# Reading a nanobody interface on a Vibrio AAA+ protein

The target is an AAA+ ATPase domain-containing protein from Vibrio, possibly just one domain of it. Its binding site combines helix and strand residues with several exposed loops.

Target sequence: MIILNAIAFDSSHIHWDRFSKPTETKQIEFEFKPGVNVVIGHNGAGKSTLLKSVREYLFGKSKPNGIRISSTKSDDKEMVYFFMSEDNIPSLNLNQITPFDQNFMHKTVYWMDRKEMSSGMNTNAMLKEAEKLSKEASLVFFDEPEQALDAKAMIQLQKMIKKIAKHSQVVLVTHHPALILMKGVNIIEINKEQPYLDDVKTLVSGLM

The binder is a 112-residue nanobody (VHH), starting from: EVQLVESGGGLVQAGGSLRLSCVASGINIGKVIMAWYRQPPGNERDWVATIVGRRIKYADSVKGRFTVSRDNAKNTLYLQMNSLEPEDTATYYCWDGAFNIWGQGTLVTVSS

Here is the predicted structure of the unmutated complex.
């Protein structure tokens, strides 16, 4: 599969108007690095639209207009995972991890929230499974994985992202300061003229 | 825009065989992870089998009896079910891992 180098959009793209962008902009471009890339911006800036546009490009029936992806081919990995926010999940067996499990994030949130994992699933087993899944993937997307997590669960989420990043490029959409301010991440501002990172730093400095 | 439509379910006696089909639109099934799940009456959806690229994995309960195949030209996923047992009675769902879309399911009933 692929590792992302850059993604560019122009005004012919169907979702062009959903991106916050500098005044009089005719093209927007996002650059990615190995490891963890954290996409940030205010609400409605287009963070999830970026992830959804990549998914449509890679797996849709036809390639959309007005999007270009620069990428490097990964020789031995066949997967790209999308751990997207879901409004509704059918009655899945949440205690079962399946090969190439695309519902793993939902199961992880479920286990973290309940604090009483099944006898076959604990924090260490969860982290081991996340790393195992990442070995099959060149690229992993997270769309706001922090929803409804307490501080203890956030620490576990950070550990899981770091383990996945050992084997896969990670692209993470988030508002949460604990994910944005992780050491060693590449910050991607949706609109560089409306930087969200400064707001996050201001908020955190007021807490210290 | 992504849609999955299952067919081929029905009533069959134990020991019999059925072939399920899942016709996809809006995606290229040759490029995505696809899976079969089943939901026994009154229970959760259980994983049956997954296909990605040329790699296929099966749940232990169906291994050796069920076979997944794919026809990229018809954009169709198949589940061949042999040696059916009453415990195989369920609604069978096709699932796409790129867009997380489910079909509406097809009912398989295995009578003893």
């Amino acid at each position: 599969m692929i590792i992302l180098n850059a993604i560019a959009f122009d005004s012919s793209h169907i979702h062009w108007d959903r991106f916050s962008k500098p005044t009089e902009t005719k093209q927007i471009e996002f650059e990615f690095k190995p490891g963890v890339n954290v996409v940030i911006g205010h609400n409605g800036a287009g963070k999830s639209t970026l992830l959804k546009s990549v998914r449509e490009y890679l797996f849709g029936k036809s390639k959309p207009n007005g999007i270009r992806i620069s990428s490097t081919k990964s020789d031995d990995k066949e997967m790209v995972y999308f751990f997207m926010s879901e409004d509704n999940i059918p009655s899945l067996n949440l205690n079962q991890i399946t090969p190439f499990d695309q519902n793993f994030m939902h199961k992880t949130v479920y286990w973290m929230d309940r604090k009483e994992m099944s006898s076959g699933m604990n924090t260490n087993a969860m982290l081991k499974e996340a790393e195992k899944l990442s070995k099959e993937a060149s690229l992993v997307f997270f769309d706001e994985p922090e929803q409804a997590l307490d501080a203890k669960a956030m620490i576990q989420l950070q550990k899981m992202i770091k383990k996945i990043a050992k084997h896969s490029q990670v692209v993470l959409v988030t508002h949460h300061p604990a994910l944005i301010l992780m050491k060693g991440v590449n910050i991607i501002e949706i609109n560089k003229e409306q930087p969200y990172l400064d707001d996050v730093k201001t908020l955190v400095s007021g807490l210290m | 825009e992504v849609q999955l439509v299952e067919s081929g379910g029905g009533l069959v006696q134990a020991g019999g065989s059925l072939r399920l089909s899942c016709v996809a639109s809006g995606i290229n099934i040759g490029k995505v992870i696809m899976a079969w799940y089943r939901q026994p009456p009154g229970n959760e959806r259980d994983w049956v089998a997954t296909i990605v690229g040329r790699r296929i994995k099966y749940a232990d309960s169906v291994k050796g009896r069920f076979t997944v195949s794919r026809d990229n030209a018809k954009n169709t996923l198949y589940l061949q079910m042999n040696s059916l047992e009453p415990e195989d009675t369920a609604t069978y769902y096709c699932w796409d891992g790129a867009f997380n879309i489910w079909g509406q399911g097809t009912l398989v009933t295995v009578s003893s």

Numbering runs sequentially along each chain rather than following an antibody scheme. Initially, the binder's CDR loops meet target residues including F59, M79 and F100, while its framework lies along the target loop running from P90 to P99.

Every structure and change in binding here comes from computation, not experiment. Each variant is built on and compared with the parent sequence, meaning the best design so far. Mutations always refer to the binder.

## 1. G26S/G97I/F99H

In which direction does G26S/G97I/F99H push predicted binding? Sharply downward.

In the parent, CDR1's G26 makes a backbone hydrogen bond with target K61. In CDR3, G97 grazes target Q102 and F99 rests against target R55, E56 and F59. Histidine offers that patch a smaller, more polar ring, but the variant has no reliable placement, so the cause stays open.

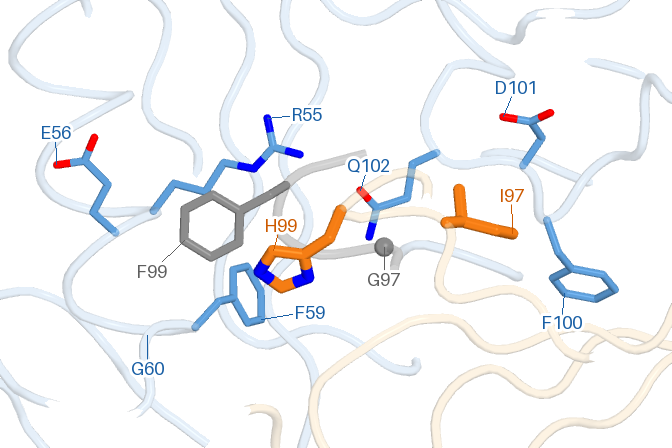
F99H and G97I near target R55, E56, F59 and Q102, with old side chains gray, new ones orange and target residues blue. Only one of the repeated predictions is pictured each time, with dashes for its possible hydrogen bonds; some don't hold up in repeat predictions, and the text doesn't count them.

## 2. I27E/F99D

Does predicted binding rise after I27E/F99D? No, it falls steeply.

I27, in CDR1, only brushes target F59 and K61. F99D swaps a ring for a short acid beside target E56, plausibly losing nonpolar contact and adding repulsion. No dependable pose emerges to check this against.

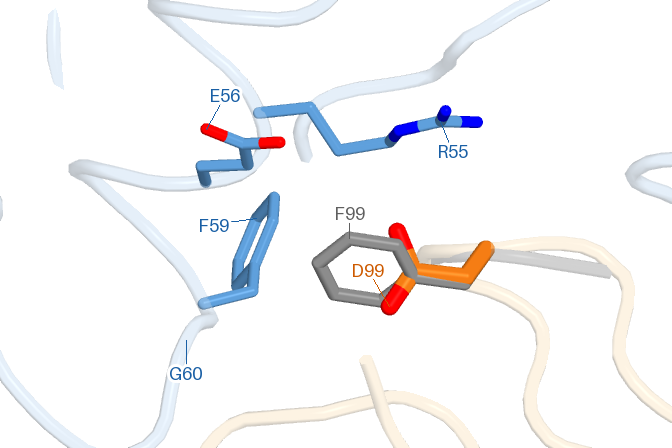
F99D overlaid on the parent's pose, near target R55, E56 and F59.

## 3. V32E/G53H/W95D

If the budget covers only variants that improve binding, does V32E/G53H/W95D qualify? It doesn't; predicted binding drops a long way.

V32 of CDR1 leans on target F59, W95 of CDR3 lies against target Q102, and G53 of CDR2 has no lasting contact. Charging two hydrophobic contact residues probably makes them costly to bury, and the docking becomes uncertain.

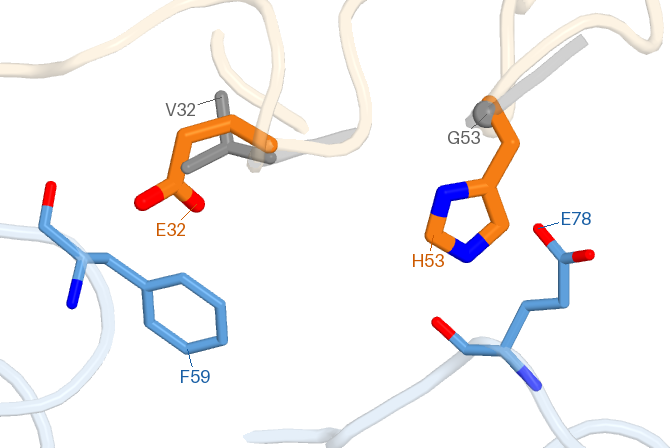
G53H and V32E overlaid on the parent's pose, near target F59 and E78.

## 4. K31R/V52I/F99I

How does K31R/V52I/F99I bind compared with the parent sequence? Much more weakly, by prediction.

K31 in CDR1 skims target L58 and F59, while V52 in CDR2 touches target M79 and F100. Both changes there are conservative. F99I stays hydrophobic but gives up the flat ring, making it a suspect, though the variant's unresolved position prevents a firm explanation.

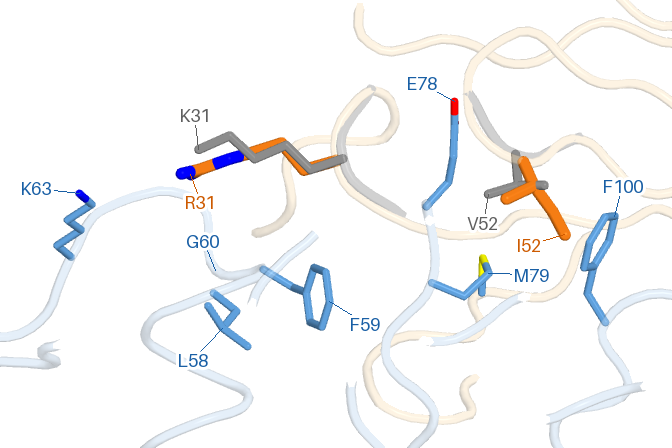
V52I and K31R overlaid on the parent's pose, near target F59, M79 and F100.

## 5. K31L/I33F/A98F

Before K31L/I33F/A98F goes on the order sheet, does it hurt binding? Yes, modelled binding suffers badly.

K31L removes a peripheral charge. CDR1's I33 already meets target M79 and F100, and CDR3's A98 meets target F59, so phenylalanines may overfill both places. No credible complex results, even with the binder's F99 intact.

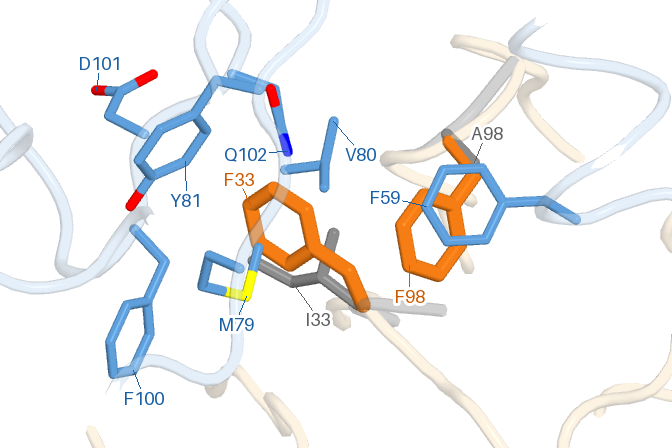
I33F and A98F overlaid on the parent's pose, near target F59, M79, Y81 and F100.

## 6. G26T/N28L

If the binder carried G26T/N28L, would binding get stronger? No, it is expected to stay about the same.

T26 keeps the backbone hydrogen bond to target K61, which needs no particular side chain. Its CDR1 neighbor N28 only grazed target F59, whereas L28 hydrogen-bonds to that residue's backbone and rests against target K61. The added contacts bring no clear gain, and the starting design remains the parent.

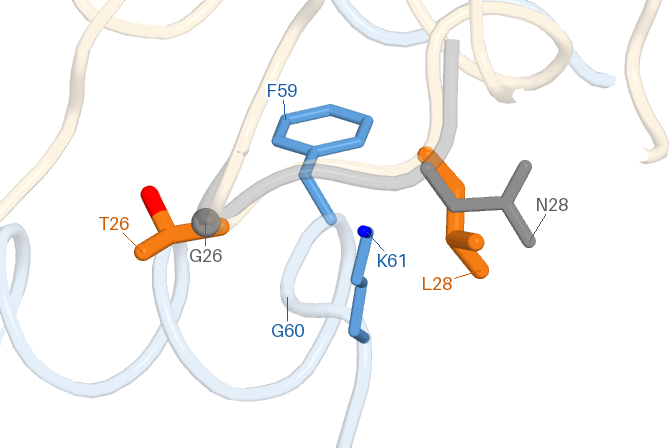
G26T and N28L beside target F59, G60 and K61.

## 7. N28D/G97D/F99V

Which way does N28D/G97D/F99V move predicted binding? Far downward.

Acids replace residues lying lightly against target F59 and Q102, and valine is probably too short to cover the target R55, E56 and F59 patch as F99 does. Without a trustworthy pose, these effects cannot be separated.

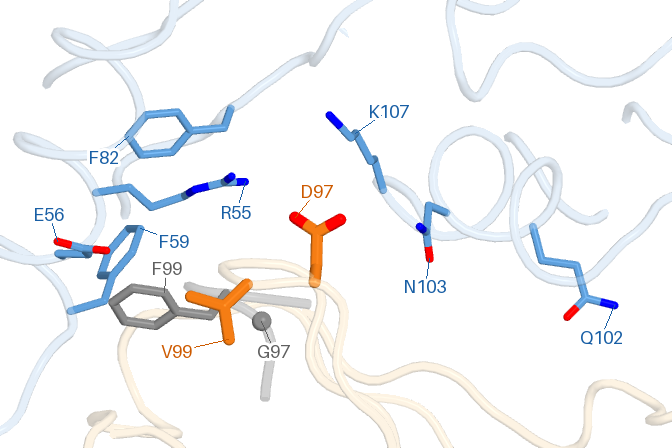
G97D and F99V near target R55, E56, F59, F82 and Q102.

## 8. I33V/F99L

Does predicted binding rise after I33V/F99L? No, it falls.

I33V trims a methyl group from the side chain facing target M79 and F100, and F99L removes the ring beside target F59. Both keep their hydrophobic character, yet the binder finds no settled position, hinting that shape matters too.

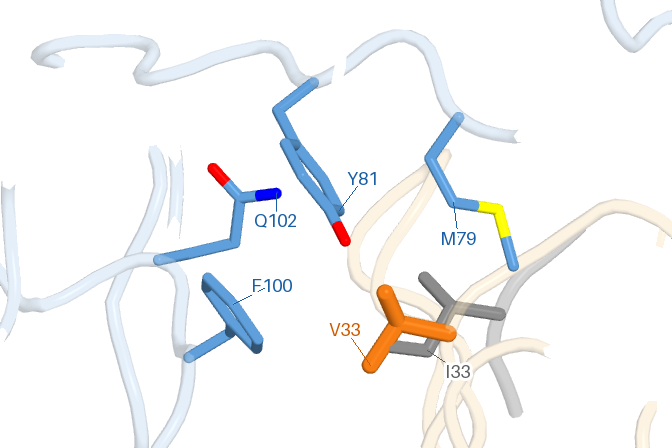
I33V near target M79, Y81, F100 and Q102.

## 9. G26M/T50L/F99L

With room to make only stronger binders, does G26M/T50L/F99L qualify? It doesn't; computed binding goes down heavily.

Larger nonpolar side chains replace G26, near target K61, and CDR2's T50, which brushes target P99 and F100. The placement is again unreliable. F99L is shared with the previous variant, suggesting that leucine substitutes poorly for the ring.

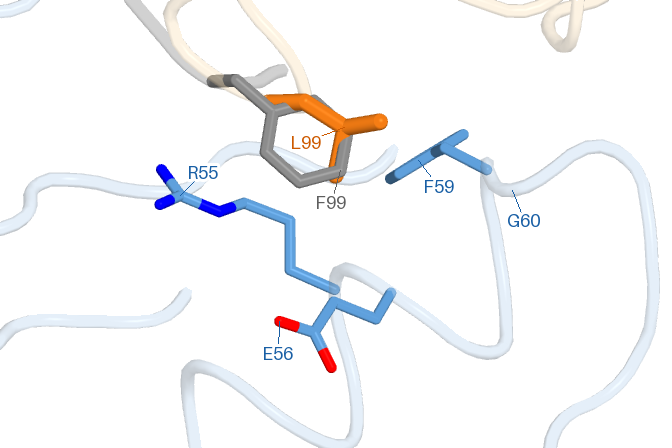
F99L near target R55, E56, F59 and G60.

## 10. I33W/W95S/F99G

How does I33W/W95S/F99G compare with the parent sequence? It is predicted to bind far more weakly.

Tryptophan may crowd target M79 and F100. Meanwhile, W95S and F99G strip away the rings that met target Q102 and the R55, E56 and F59 patch. No convincing arrangement is found.

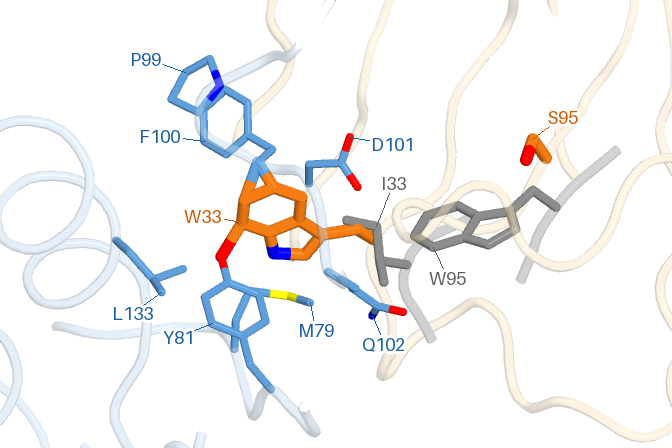
I33W and W95S near target M79, Y81, F100 and Q102.

## 11. N28Y/I33Y/N100D

Would ordering N28Y/I33Y/N100D mean accepting weaker binding? Yes, predicted binding suffers.

Tyrosines add bulk near target F59 and target M79. The binder's N100, in CDR3, hydrogen-bonds to target E86; aspartate cannot normally donate that bond and would set like charges together. The pose is too uncertain to confirm either explanation.

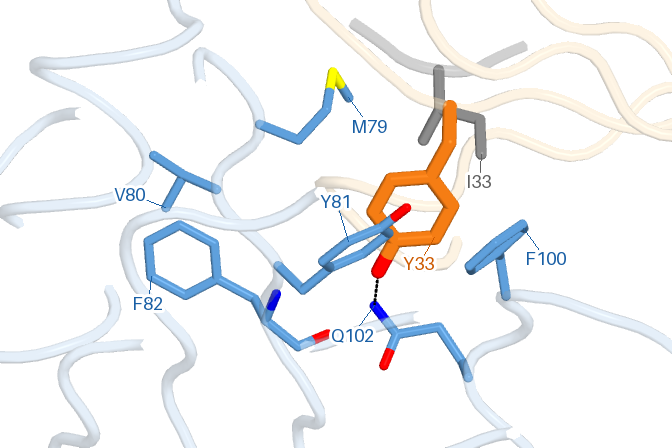
I33Y near target M79, Y81, F82 and F100.

## 12. W95Y/G97N

If the binder carried W95Y/G97N, would binding strengthen? Yes, it is predicted to get stronger.

Where G97 merely grazed target Q102, N97 lies against target Y81, hydrogen-bonds to the backbone of target F100 and makes a backbone hydrogen bond to target Q102. Y95 touches target Q102 less than tryptophan did, and binder I33 loses target M79. The contacts point to the small, neutral amide as the likelier contributor, although it is not tested alone. Both mutations enter the parent sequence.

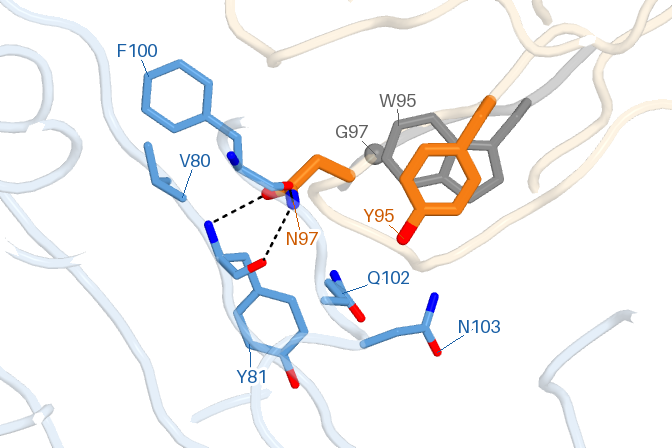
G97N and W95Y near target Y81, F100 and Q102.

## 13. I33V/V52F/Y95W

In which direction does I33V/V52F/Y95W push predicted binding? Strongly upward.

In the parent, binder positions 33 and 52 both rest on target F100. Now V33 meets target M79 and Y81, while F52 spans target M79, F100 and E136. The restored W95 regains its contact with target Q102. Binder N97 and A98 also reach target F82, with N97 hydrogen-bonding to its backbone.

A smaller residue beside a larger one may fit this largely hydrophobic surface better. The I33V result here also makes F99L the likelier problem in variant 8. All three mutations carry forward.

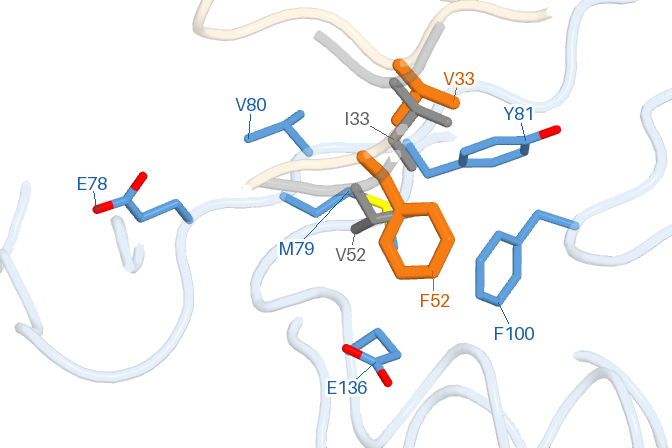
V52F and I33V near target M79, Y81, F100 and E136.

## 14. G26H/V33A/F52H

Does predicted binding rise after G26H/V33A/F52H? No, it falls sharply.

A33 touches target F100 in place of M79 and Y81. H52 keeps target M79 and F100 but no longer reaches E136, and binder N97 and A98 stop nestling against target F82. H26, like the glycine before it, only skims target G60 and K61. The smaller side chains at 33 and 52 probably leave the interface underfilled.

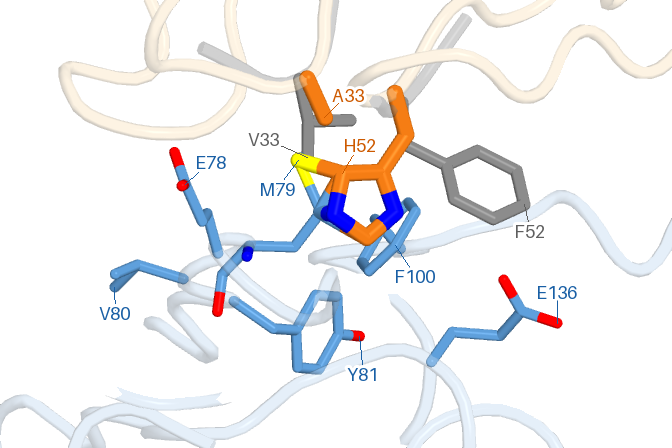
F52H and V33A near target M79, Y81, F100 and E136.

## 15. K31L/F52I/F99R

If only improvements earn a place in the budget, does K31L/F52I/F99R qualify? It doesn't; predicted binding plunges.

K31L alters a contact with target F59. F52I removes the ring spanning target M79, F100 and E136, and F99R puts a positive charge near target R55. Losing both rings is a plausible cause, but the variant cannot be placed with confidence.

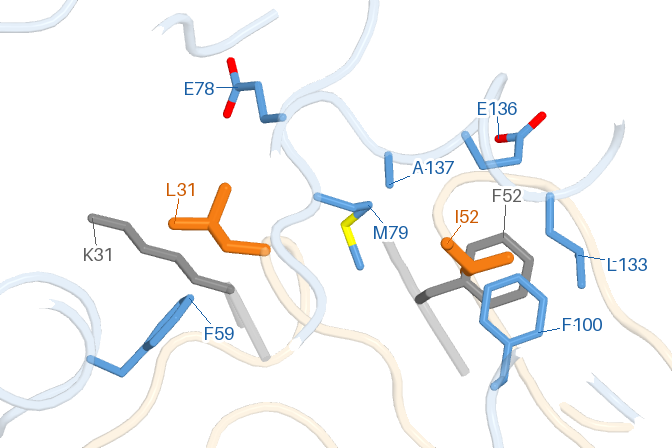
F52I and K31L near target F59, M79, F100 and E136.

## 16. G26S/V32I/F99Y

How does G26S/V32I/F99Y bind compared with the parent sequence? More tightly, by prediction.

S26 stays at the fringe near target G60 and K61, and I32 keeps valine's contact with target F59 using a larger side chain. Y99 retains a six-membered ring but, of its former partners, rests only against target R55.

Elsewhere, binder K31 gains target M1, binder K57 gains target F100, and binder A98 gains target R55, while the binder's own R55 fits less snugly against target E136. The benefit may come from this broader resettling. All three mutations join the parent sequence.

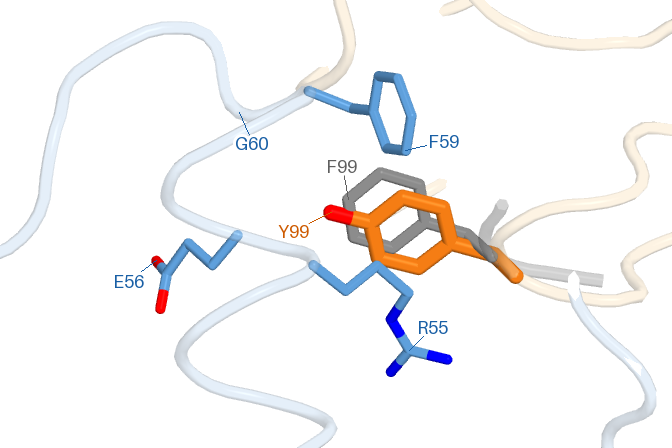
F99Y near target R55, E56, F59 and G60.

## 17. I27L/T50S

Before I27L/T50S goes on the order sheet, does it hurt binding? Yes, predicted binding suffers greatly.

L27 still brushes target F59 but no longer K61. S50 brushes target F100 as well as P99, and binder K31 loses target M1. These small shifts do not explain so large a drop; the original β-branched residues may help hold the loops in shape.

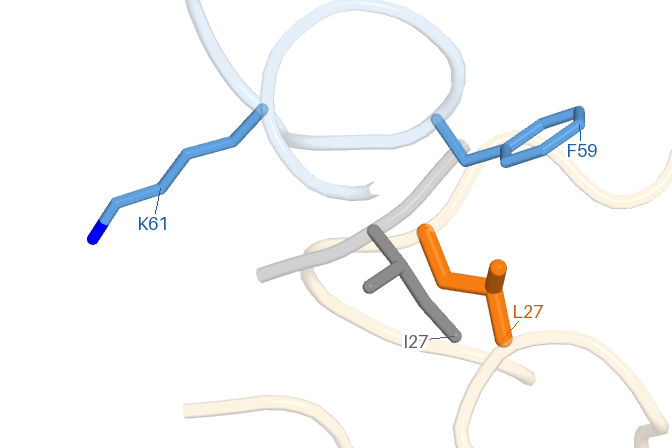
I27L near target F59 and K61.

## What this target wants

Variant 16 is the best design overall, with a confidently modelled interface and far better predicted binding than the start. It carries G26S/V32I/I33V/V52F/G97N/F99Y.

Final sequence: EVQLVESGGGLVQAGGSLRLSCVASSINIGKIVMAWYRQPPGNERDWVATIFGRRIKYADSVKGRFTVSRDNAKNTLYLQMNSLEPEDTATYYCWDNAYNIWGQGTLVTVSS

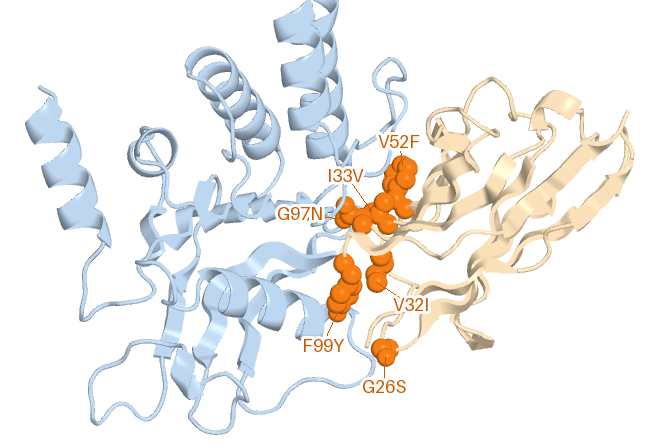
The whole final complex, with the target pale blue, the binder pale orange and side chains that differ from the start as orange spheres.

Because mutations always came in groups, each preference is an inference. The predictions favor nonpolar cover for target M79, Y81 and F100, supplied by valine at binder position 33 with phenylalanine at 52. Against target F59, they favor valine or isoleucine at 32 and a small alanine at 98.

In CDR3, they favor tryptophan at 95 against target Q102, asparagine at 97 to bond with the backbone of target F82, and phenylalanine or tyrosine at 99 against target R55. Every variant with anything else at 99 fares worse. Position 26 is more accommodating.

The best model also has binder N100 hydrogen-bonding to target E86, and binder R54 and R55 forming salt bridges with target E78 and E136, respectively. Framework residues Y37, E44, R45, W47 and W102 hold the target's P90 to P99 loop, though none was varied.

The predictions argue against aromatic bulk at 33 or 98, shrinking the 33 and 52 pair, and acids at 32, 95, 97 or 100. They also favor keeping I27 and T50, despite how lightly these touch the target.